Client: My target is AfpA, an archaeoflavoprotein from the Asgard group, possibly just one domain of it: MALKICWGITGAGDYLLETFNVMKEVKQKFNAKITVIISEQGVFVLKWYKMLDDIKTEFEDVRIEKGPNIPFIVGPLQTGAYKFFFVSPLSGNSTAKAAYGIADSLITNAIAQTMKGGIPVYVYPVDQKAGEFTTILPDGKKLNLKSRKLDLEIVEKLRKMEGIFILSHPNEIIKVVEELI

The starting antibody Fv is: VH: DVQLQESGPSLVKPSQTLSLTCSVTGDSVYRSKLSWIRKFPGNRLEYMGYVFLARNKFYNPSLKSRISITRDTSKNQYYLDLNSVTTEDTATYYCANAGLRYWGQGTLVTVSA VL: DIVLTQSPATLSVTPGNSVSLSCRASQSIGKLLHWYQQKSHESPRLLIKFATTLLSGIPSRFSGSGSGTDFTLSINSVETEDFGMYFCQQKNSEPYTFGGGTKLEIK

Here is the predicted structure of the unmutated complex.
């Protein structure tokens, strides 16, 4: 059976292009079948960065949220039909929901139910770095931002949860797959 | 760094259950599949199966319902049970993790009356 | 199951010479092939992952090539510590399978 991977995209712009490039590399290097699941806010951000069509072109199985259980993905995730579940980027809002057990969206429900199944989830929370950082808007302009202490505390709460593994950079995805297959 | 060590009996009688323990130390114990591999006389290697987070398991169909791989996270130990053994199960048994990068020293198990 | 056929079964070489060991898969496995060395009374040692990637700490005289069904492990200027068994393994499909091995011995 081919290696099956699920990739969740939430509503953040951080490292979208890098994660897309890594997931292309993972698909090719490991002959993997990748199912992409995209939150409502993820669709908005992907359209804003003009990447939604690139995702749909590169990956044959792209599923867009219509509710916390729609489209169907949670059963296969929690029973281990996918060998890996990566969520990158994980927005600050979705990070908070995951840390506090709020499962009212497709991605946050998928995270919760995968964990209940004893299946690991690998996430890249965008708000994990202290201090100032730069994000690049869709028009190429730079925006300087500063992490809130609350955002960092929420990531630390998530880090302490069993079955969640925090990625410090999306490039770690390929190393995770290499080590675990 | 990861270290693995197999332990268990070196002699098992036919029809009994072969039971082995893998003790693991190091940082990657719960982030890596724990696999069991055996080497038969004549240098043939067989991948037996794995466990990851206790609920993510695979067993080689050649071993079907005879094999069970379990874990005890409080002891950092993993267990192989192989039921209803025959002399054809005589082999050196290894545990390995991290994509088979780290291996135990192996333990020879002889199945003989 | 994916069958890996290694050839030759035994390869005799004088230290200092170079050798190539072959592994052929019964179906395409992309680059999902690993190479192991096993010396007497030792555990297998991973040399090369994903057909071409040399593990840290493995001498640079080892290299791997190939994709699809045909794979080669090359050893430039064989040293006396290189003698032993060499196995290929595929990670394309469960159950993961090993080749029958090539014994590298002194000529």
């Amino acid at each position: 059976m081919a290696l099956k991977i699920c990739w969740g995209i939430t509503g953040a712009g951080d490292y979208l292009l890098e994660t897309f490039n890594v997931m292309k590399e993972v698909k090719q290097k490991f002959n993997a079948k990748i199912t992409v699941i995209i939150s409502e806010q993820g669709v908005f951000v992907l359209k804003w960065y003009k990447m939604l069509d690139d995702i749909k072109t590169e990956f044959e199985d792209v599923r867009i949220e219509k509710g916390p259980n729609i489209p169907f993905i949670v059963g296969p995730l929690q029973t281990g039909a996918y060998k890996f579940f990566f969520v990158s980027p994980l927005s600050g809002n979705s990070t908070a929901k995951a840390a506090y057990g709020i499962a009212d969206s497709l991605i946050t429900n998928a995270i919760a139910q995968t964990m209940k199944g004893g299946i690991p989830v690998y996430v890249y929370p965008v708000d994990q770095k202290a201090g100032e950082f730069t994000t690049i808007l869709p028009d190429g302009k730079k925006l300087n931002l500063k992490s809130r202490k609350l955002d960092l505390e929420i990531v630390e709460k998530l880090r302490k949860m069993e079955g969640i593994f925090i990625l410090s950079h999306p490039n770690e995805i390929i190393k995770v797959v290499e080590e675990l297959i | 760094d990861v270290q693995l060590q197999e332990s268990g009996p070196s002699l098992v009688k036919p029809s009994q259950t072969l039971s082995l323990t893998c003790s693991v130390t190091g940082d990657s114990v719960y982030r890596s599949k724990l696999s069991w591999i055996r080497k038969f006389p004549g240098n043939r290697l067989e991948y037996m199966g794995y466990v990851f987070l206790a609920r993510n398991k695979f067993y080689n169909p050649s071993l079907k319902s005879r094999i069970s791989i379990t874990r005890d996270t409080s002891k950092n130990q993993y267990y192989l049970d192989l039921n209803s053994v025959t002399t054809e199960d005589t082999a050196t048994y290894y545990c390995a993790n991290a994509g088979l990068r780290y291996w135990g020293q192996g333990t020879l198990v002889t199945v003989s009356a | 199951d994916i069958v890996l056929t290694q050839s030759p079964a035994t390869l005799s070489v004088t230290p200092g010479n170079s050798v190539s060991l072959s592994c052929r898969a019964s179906q395409s496995i992309g680059k999902l092939l690993h190479w192991y060395q096993q010396k007497s009374h030792e555990s297998p040692r991973l040399l090369i992952k994903f057909a071409t990637t040399l593990l840290s700490g493995i001498p640079s005289r080892f290299s791997g090539s190939g994709s699809g069904t045909d794979f080669t492990l090359s050893i430039n200027s064989v040293e006396t510590e290189d003698f032993g068994m060499y196995f290929c393994q595929q990670k394309n499909s469960e159950p993961y399978t090993f080749g029958g091995g090539t014994k590298l011995e002194i000529k």

How does it sit?

Consultant: All structures and binding outcomes here are computed estimates, with nothing measured. Numbering is sequential along each chain, and antibody residues carry VH or VL.

In CDR-H2, VH F52, L53 and R55 lie along the target's G117–P120 loop. VH K33, CDR-H3, VL F50 and VL K91 gather around the target's C-terminal end, E178–I181. Target K83 meets VH Y50 and VL E94. This design is the first template, and any variant that beats the template replaces it.

Client: What does the first step, VH Y50L, do?

Consultant: It comes out behind in the prediction. The tyrosine hydrogen-bonds to target K83, which leucine's side chain cannot do. The variant has no reliable pose, so blaming that bond is an inference.

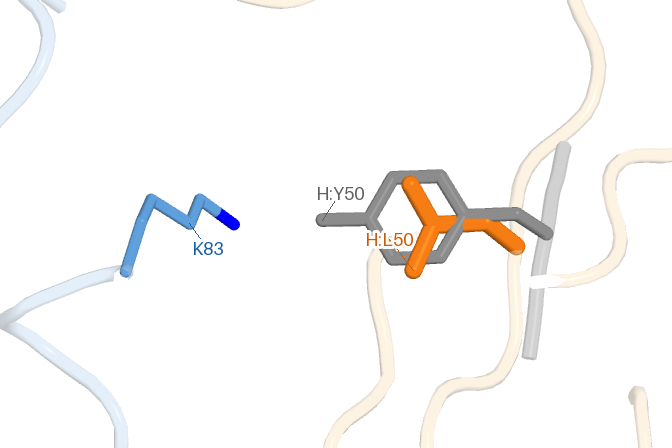
VH Y50L beside target K83, with the old side chain gray, the new one orange and target residues blue. Dashes in these pictures mark polar contacts in a single prediction; the text follows the consensus of the predictions, so the two can differ.

Client: And VH R31E?

Consultant: That is inferior by the score, with its placement uncertain. The CDR-H1 arginine rests against target F165. Glutamate is shorter and might be repelled by target E179 nearby.

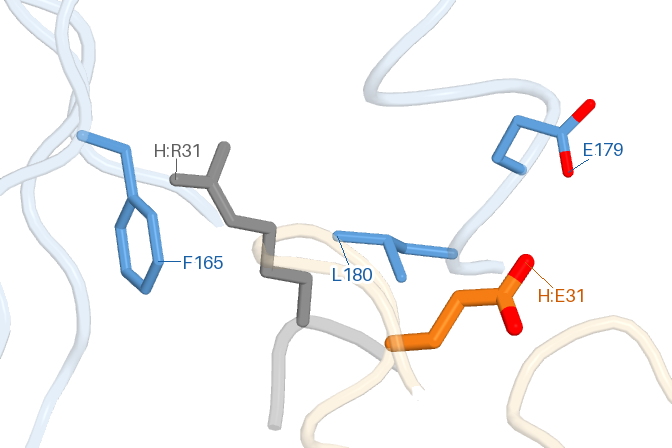
VH R31E with target F165, E179 and L180.

Client: What about VH F52Y?

Consultant: The prediction puts it behind, without a dependable pose. Phenylalanine packs against target P120 and L180, and an added hydroxyl may be hard to accommodate in that nonpolar spot.

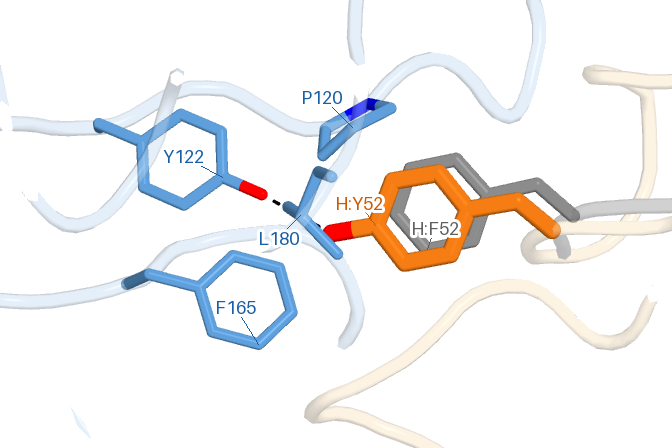
VH F52Y with target P120, Y122, F165 and L180.

Client: Suppose we combine VH Y30E + VH S32P + VL F50T.

Consultant: The trio is inferior by the score and cannot be placed with confidence. VH Y30 only grazes target F165 and VH S32 has no consistent contact, whereas VL F50 in CDR-L2 covers target K29, F30, E178 and I181. Losing that ring is a plausible cost, but no substitution is isolated.

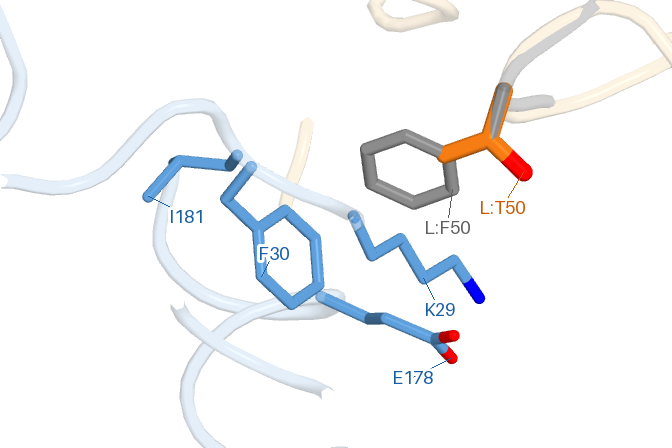
VL F50T with target K29, F30, E178 and I181.

Client: How does VH F52Y + VL N92G fare?

Consultant: It comes out behind in the prediction, with no settled pose. VL N92 merely brushes target M1 and N31. Since VH F52Y already loses alone, we learn only that the glycine does not rescue it.

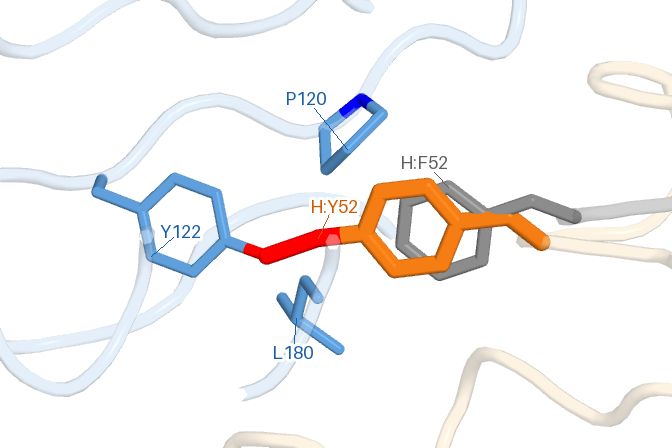
VH F52Y with target P120, Y122 and L180.

Client: And VH N56G?

Consultant: By the score it is inferior, and its pose is unresolved. The asparagine has only a faint contact with target I119, which explains little. Glycine may make CDR-H2 too flexible.

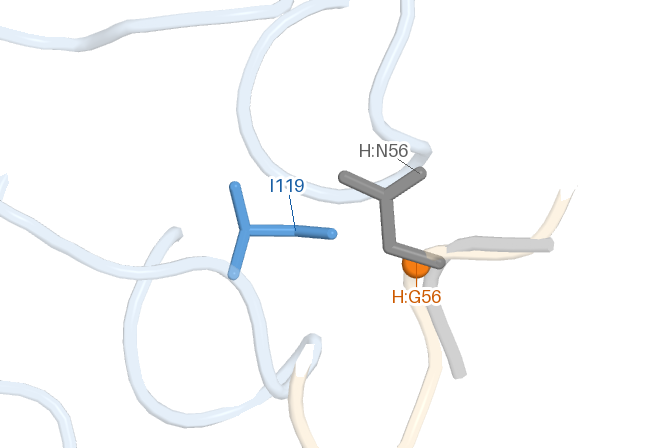
VH N56G beside target I119.

Client: What happens with VH R55G?

Consultant: It falls behind in the prediction. Arginine lies against target G117, and glycine leaves no side chain to do so. With no trustworthy pose, that reason is tentative.

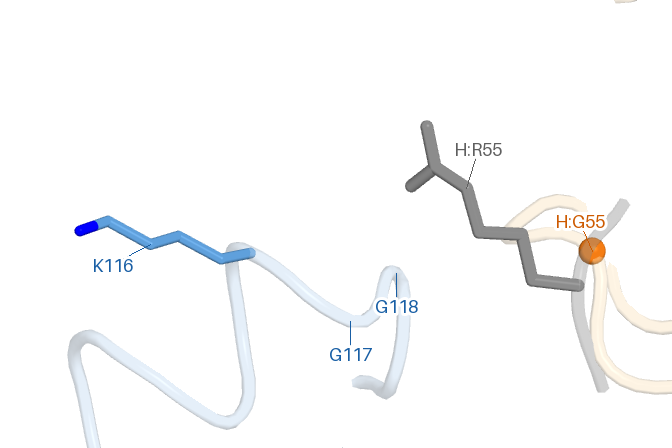
VH R55G with target K116, G117 and G118.

Client: What about VH A54P?

Consultant: This comes out ahead in the prediction and becomes the template. Alanine has no lasting contact, while proline packs against target G118, P120, E162 and G163. Its ring probably both fills space and stiffens CDR-H2.

The pose shifts, and VH R55 gains a hydrogen bond to the backbone of target K116. Three contacts go: VH R31 with target F165, VL L32 with target F30, and VL F50 with target K29.

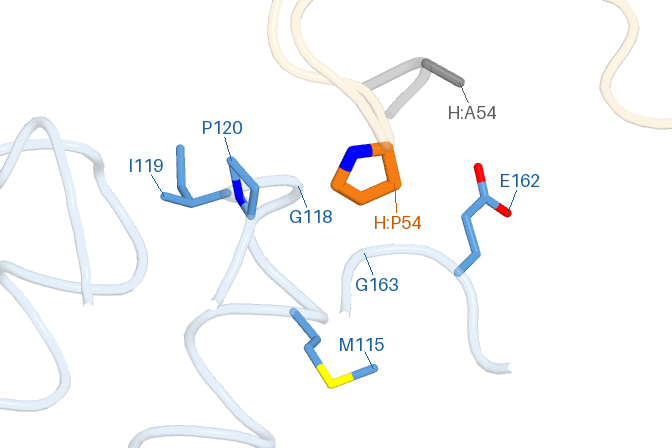
VH A54P with target M115, G118, I119, P120, E162 and G163.

Client: On that template, what does VH Y50P do?

Consultant: It is far inferior by the score and yields no credible pose. VH Y50 no longer holds a steady target contact, so contacts do not explain this. Proline may distort the strand leading into CDR-H2.

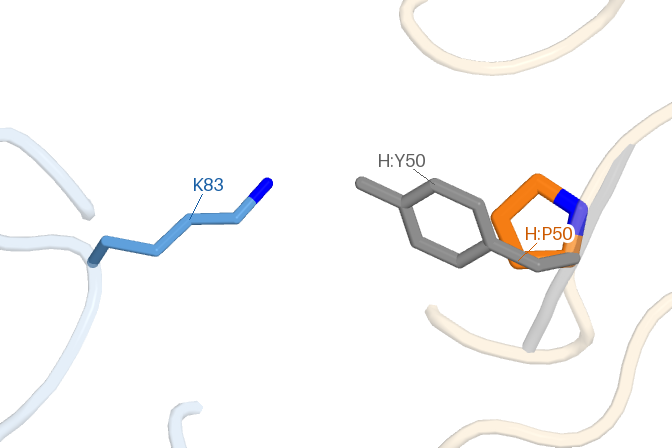
VH Y50P with target K83.

Client: And VH Y30R + VH A98R?

Consultant: The pair is superior by the score and is carried forward. VH Y30 now packs against target K175, V176 and E179, but its replacement just skims target F165. In CDR-H3, arginine 98 turns alanine's marginal contact with target E179 into packing and a salt bridge, despite the like charge of target K175 nearby. VH R31 regains target F165, and VL F50 regains target K29. The salt bridge may drive the gain, though neither substitution appears alone.

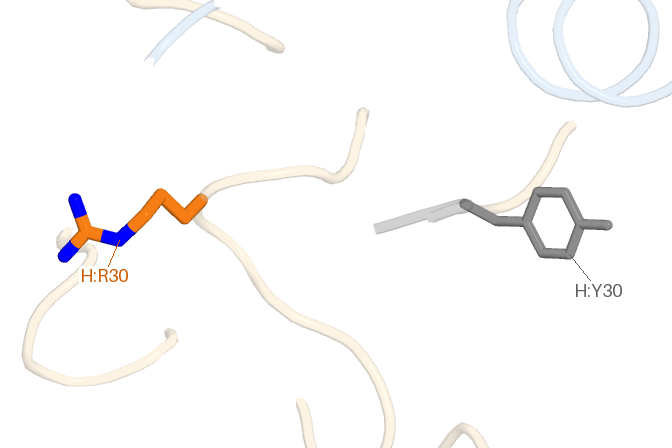
VH Y30R, with no target residue close enough to draw.

Client: What about VH K33W + VH F52Y?

Consultant: That variant lands behind in the prediction. VH K33 packs on target L180 and hydrogen-bonds to its backbone, while tryptophan leans on target K83 and I181 instead. Tyrosine 52 exchanges packing with target P120, F165 and L180 for light touches on K83 and P120.

The pose moves, breaking the salt bridge from VH R71 to target E162 and the packing of VL Y96 on target I181. VL K49 trades its salt bridge with target E178 for a backbone hydrogen bond. The added bulk may push the Fv out of place.

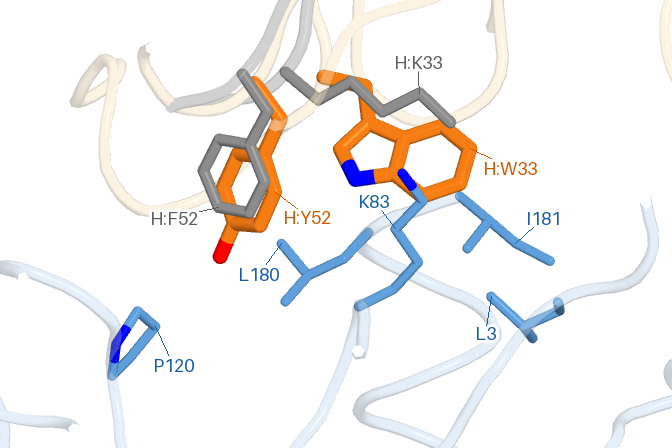
VH K33W + VH F52Y with target L3, K83, P120, L180 and I181.

Client: And VH N56Y?

Consultant: The prediction places it ahead, making it the template. Asparagine barely reaches target G118, I119 and P120. Tyrosine packs against target K83, I119 and P120 and hydrogen-bonds to the K83 backbone. A larger ring seems to suit this exposed nonpolar surface.

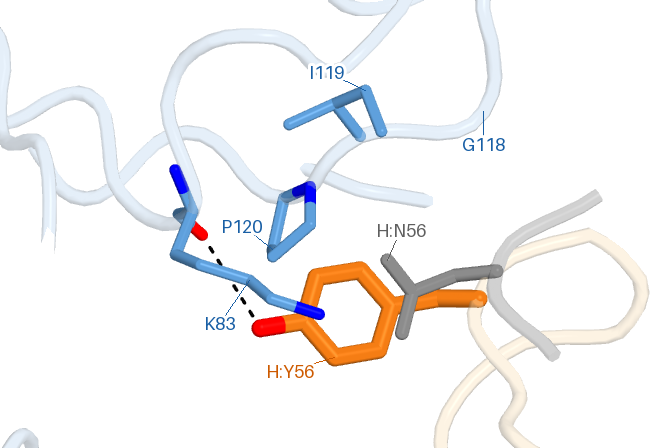
VH N56Y with target K83, G118, I119 and P120.

Client: How about VH F52L + VL E94L + VL Y96H?

Consultant: Together they are superior by the score, and all three stay. Leucine 52 keeps target P120 and F165 but releases L180. In CDR-L3, leucine 94 gives up the salt bridge to target K83, and histidine 96 replaces packing on target I181 with a hydrogen bond to its backbone.

VH L53 gains target G163 and F165, and VH P54 picks up target E162. The hydrogen bonds from VH G99 to target E179 and VL K91 to target I181 disappear. A smaller residue 52 may let CDR-H2 settle closer, but the credit belongs to the set.

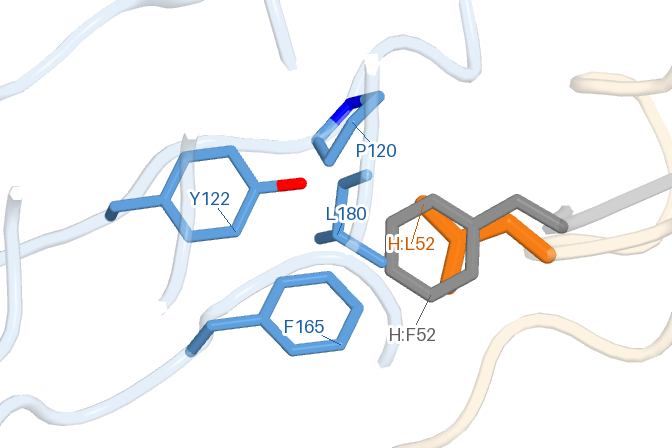
VH F52L with target P120, Y122, F165 and L180.

Client: What does VH R55L + VH Y56M + VL H96D give?

Consultant: It comes out far behind in the prediction. Leucine 55 loses the hydrogen bond to the target K116 backbone and only brushes G117 and G118. Methionine 56 retains tyrosine's packing on target I119 and P120. Aspartate 96 loses target I181, perhaps repelled by its terminal carboxylate.

VH R31, VH G99 and VL K91 recover their earlier contacts without making up the difference. The two lost hydrogen bonds are likely contributors, though their effects cannot be separated.

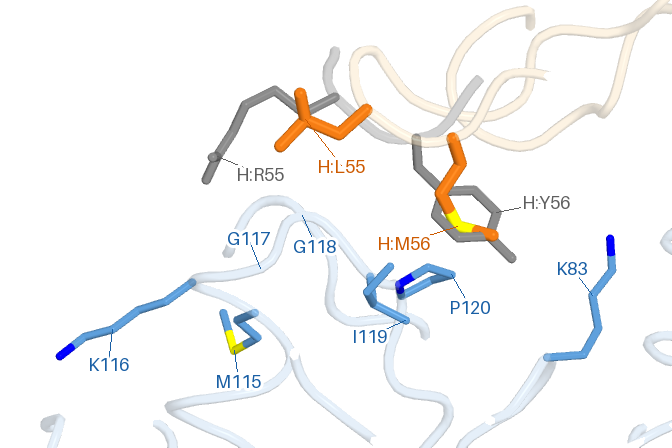
VH R55L + VH Y56M with target K83 and M115 through P120.

Client: And VH L52G + VH R55W?

Consultant: By the score this is far inferior, with no convincing pose. Glycine removes the side chain touching target P120 and F165, and tryptophan probably cannot reproduce arginine's bond to the target K116 backbone. Either could be responsible.

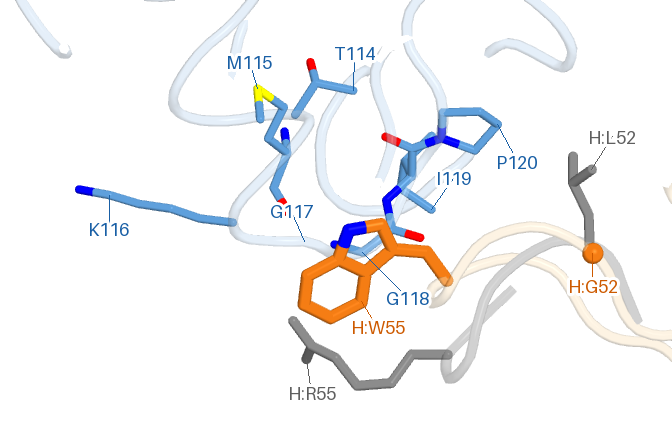
VH L52G + VH R55W with target T114 through P120.

Client: What about VH L52F + VH Y56R + VH G99A?

Consultant: The combination is far behind in the prediction. Phenylalanine 52 adds target L180 to P120 and F165, and alanine 99 firms up a slight contact with target E179. Arginine 56 hydrogen-bonds to the target K83 backbone but abandons tyrosine's packing on I119 and P120. VH L53 also loses target G163, and VH P54 loses target E162. CDR-H2 appears less well seated, though no single substitution can be blamed.

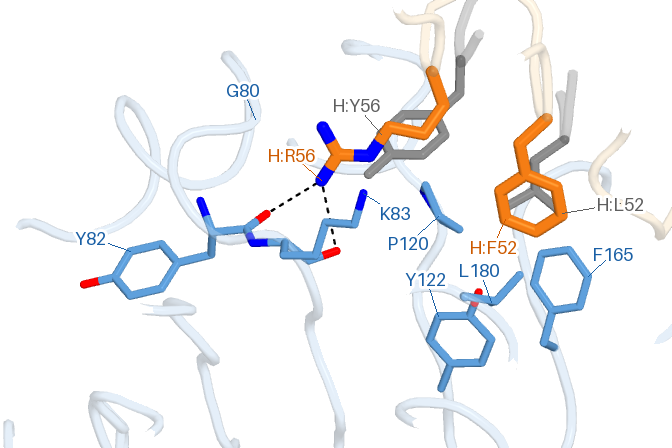
VH L52F + VH Y56R with target G80, Y82, K83, P120, Y122, F165 and L180.

Client: Which design is best overall?

Consultant: The one carrying VH Y30R + F52L + A54P + N56Y + A98R and VL E94L + Y96H. It comes out far ahead of the start in the prediction, with a confidently modelled interface: VH: DVQLQESGPSLVKPSQTLSLTCSVTGDSVRRSKLSWIRKFPGNRLEYMGYVLLPRYKFYNPSLKSRISITRDTSKNQYYLDLNSVTTEDTATYYCANRGLRYWGQGTLVTVSA VL: DIVLTQSPATLSVTPGNSVSLSCRASQSIGKLLHWYQQKSHESPRLLIKFATTLLSGIPSRFSGSGSGTDFTLSINSVETEDFGMYFCQQKNSLPHTFGGGTKLEIK

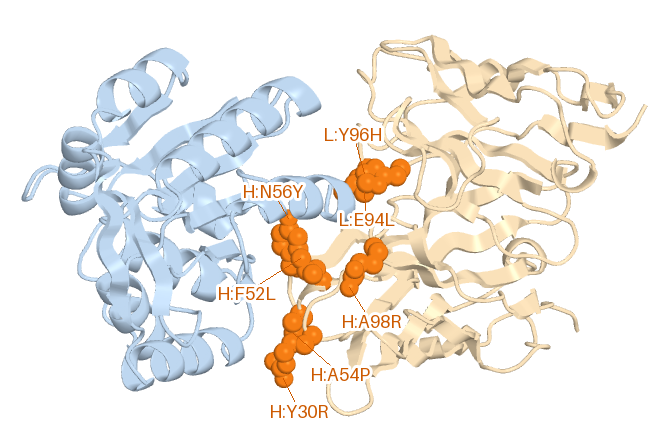
The final complex, with the target pale blue, the binder pale orange and side chains that differ from the start as orange spheres.

Client: So what does this target want from a binder?

Consultant: The predictions favor a close-fitting CDR-H2 over target I119, P120, E162, G163 and F165, with leucines at VH 52 and 53, proline at VH 54 and tyrosine at VH 56. They favor hydrogen-bond donors facing the target backbone: VH R55 for K116, VH K33 for L180 and I181, and VL H96 for I181. Positive side chains meet the target's glutamates, with VH R71 at E162, VL K49 at E178 and VH R98 at E179. Nonpolar VL L32 and F50 cover target F30.

They disfavor tyrosine at VH 52, glycine at VH 55 or 56, glutamate at VH 31, and leucine or proline at VH 50. Replacing VH K33 or VL F50, or putting aspartate at VL 96, also looks unpromising, although that evidence comes only from combined substitutions.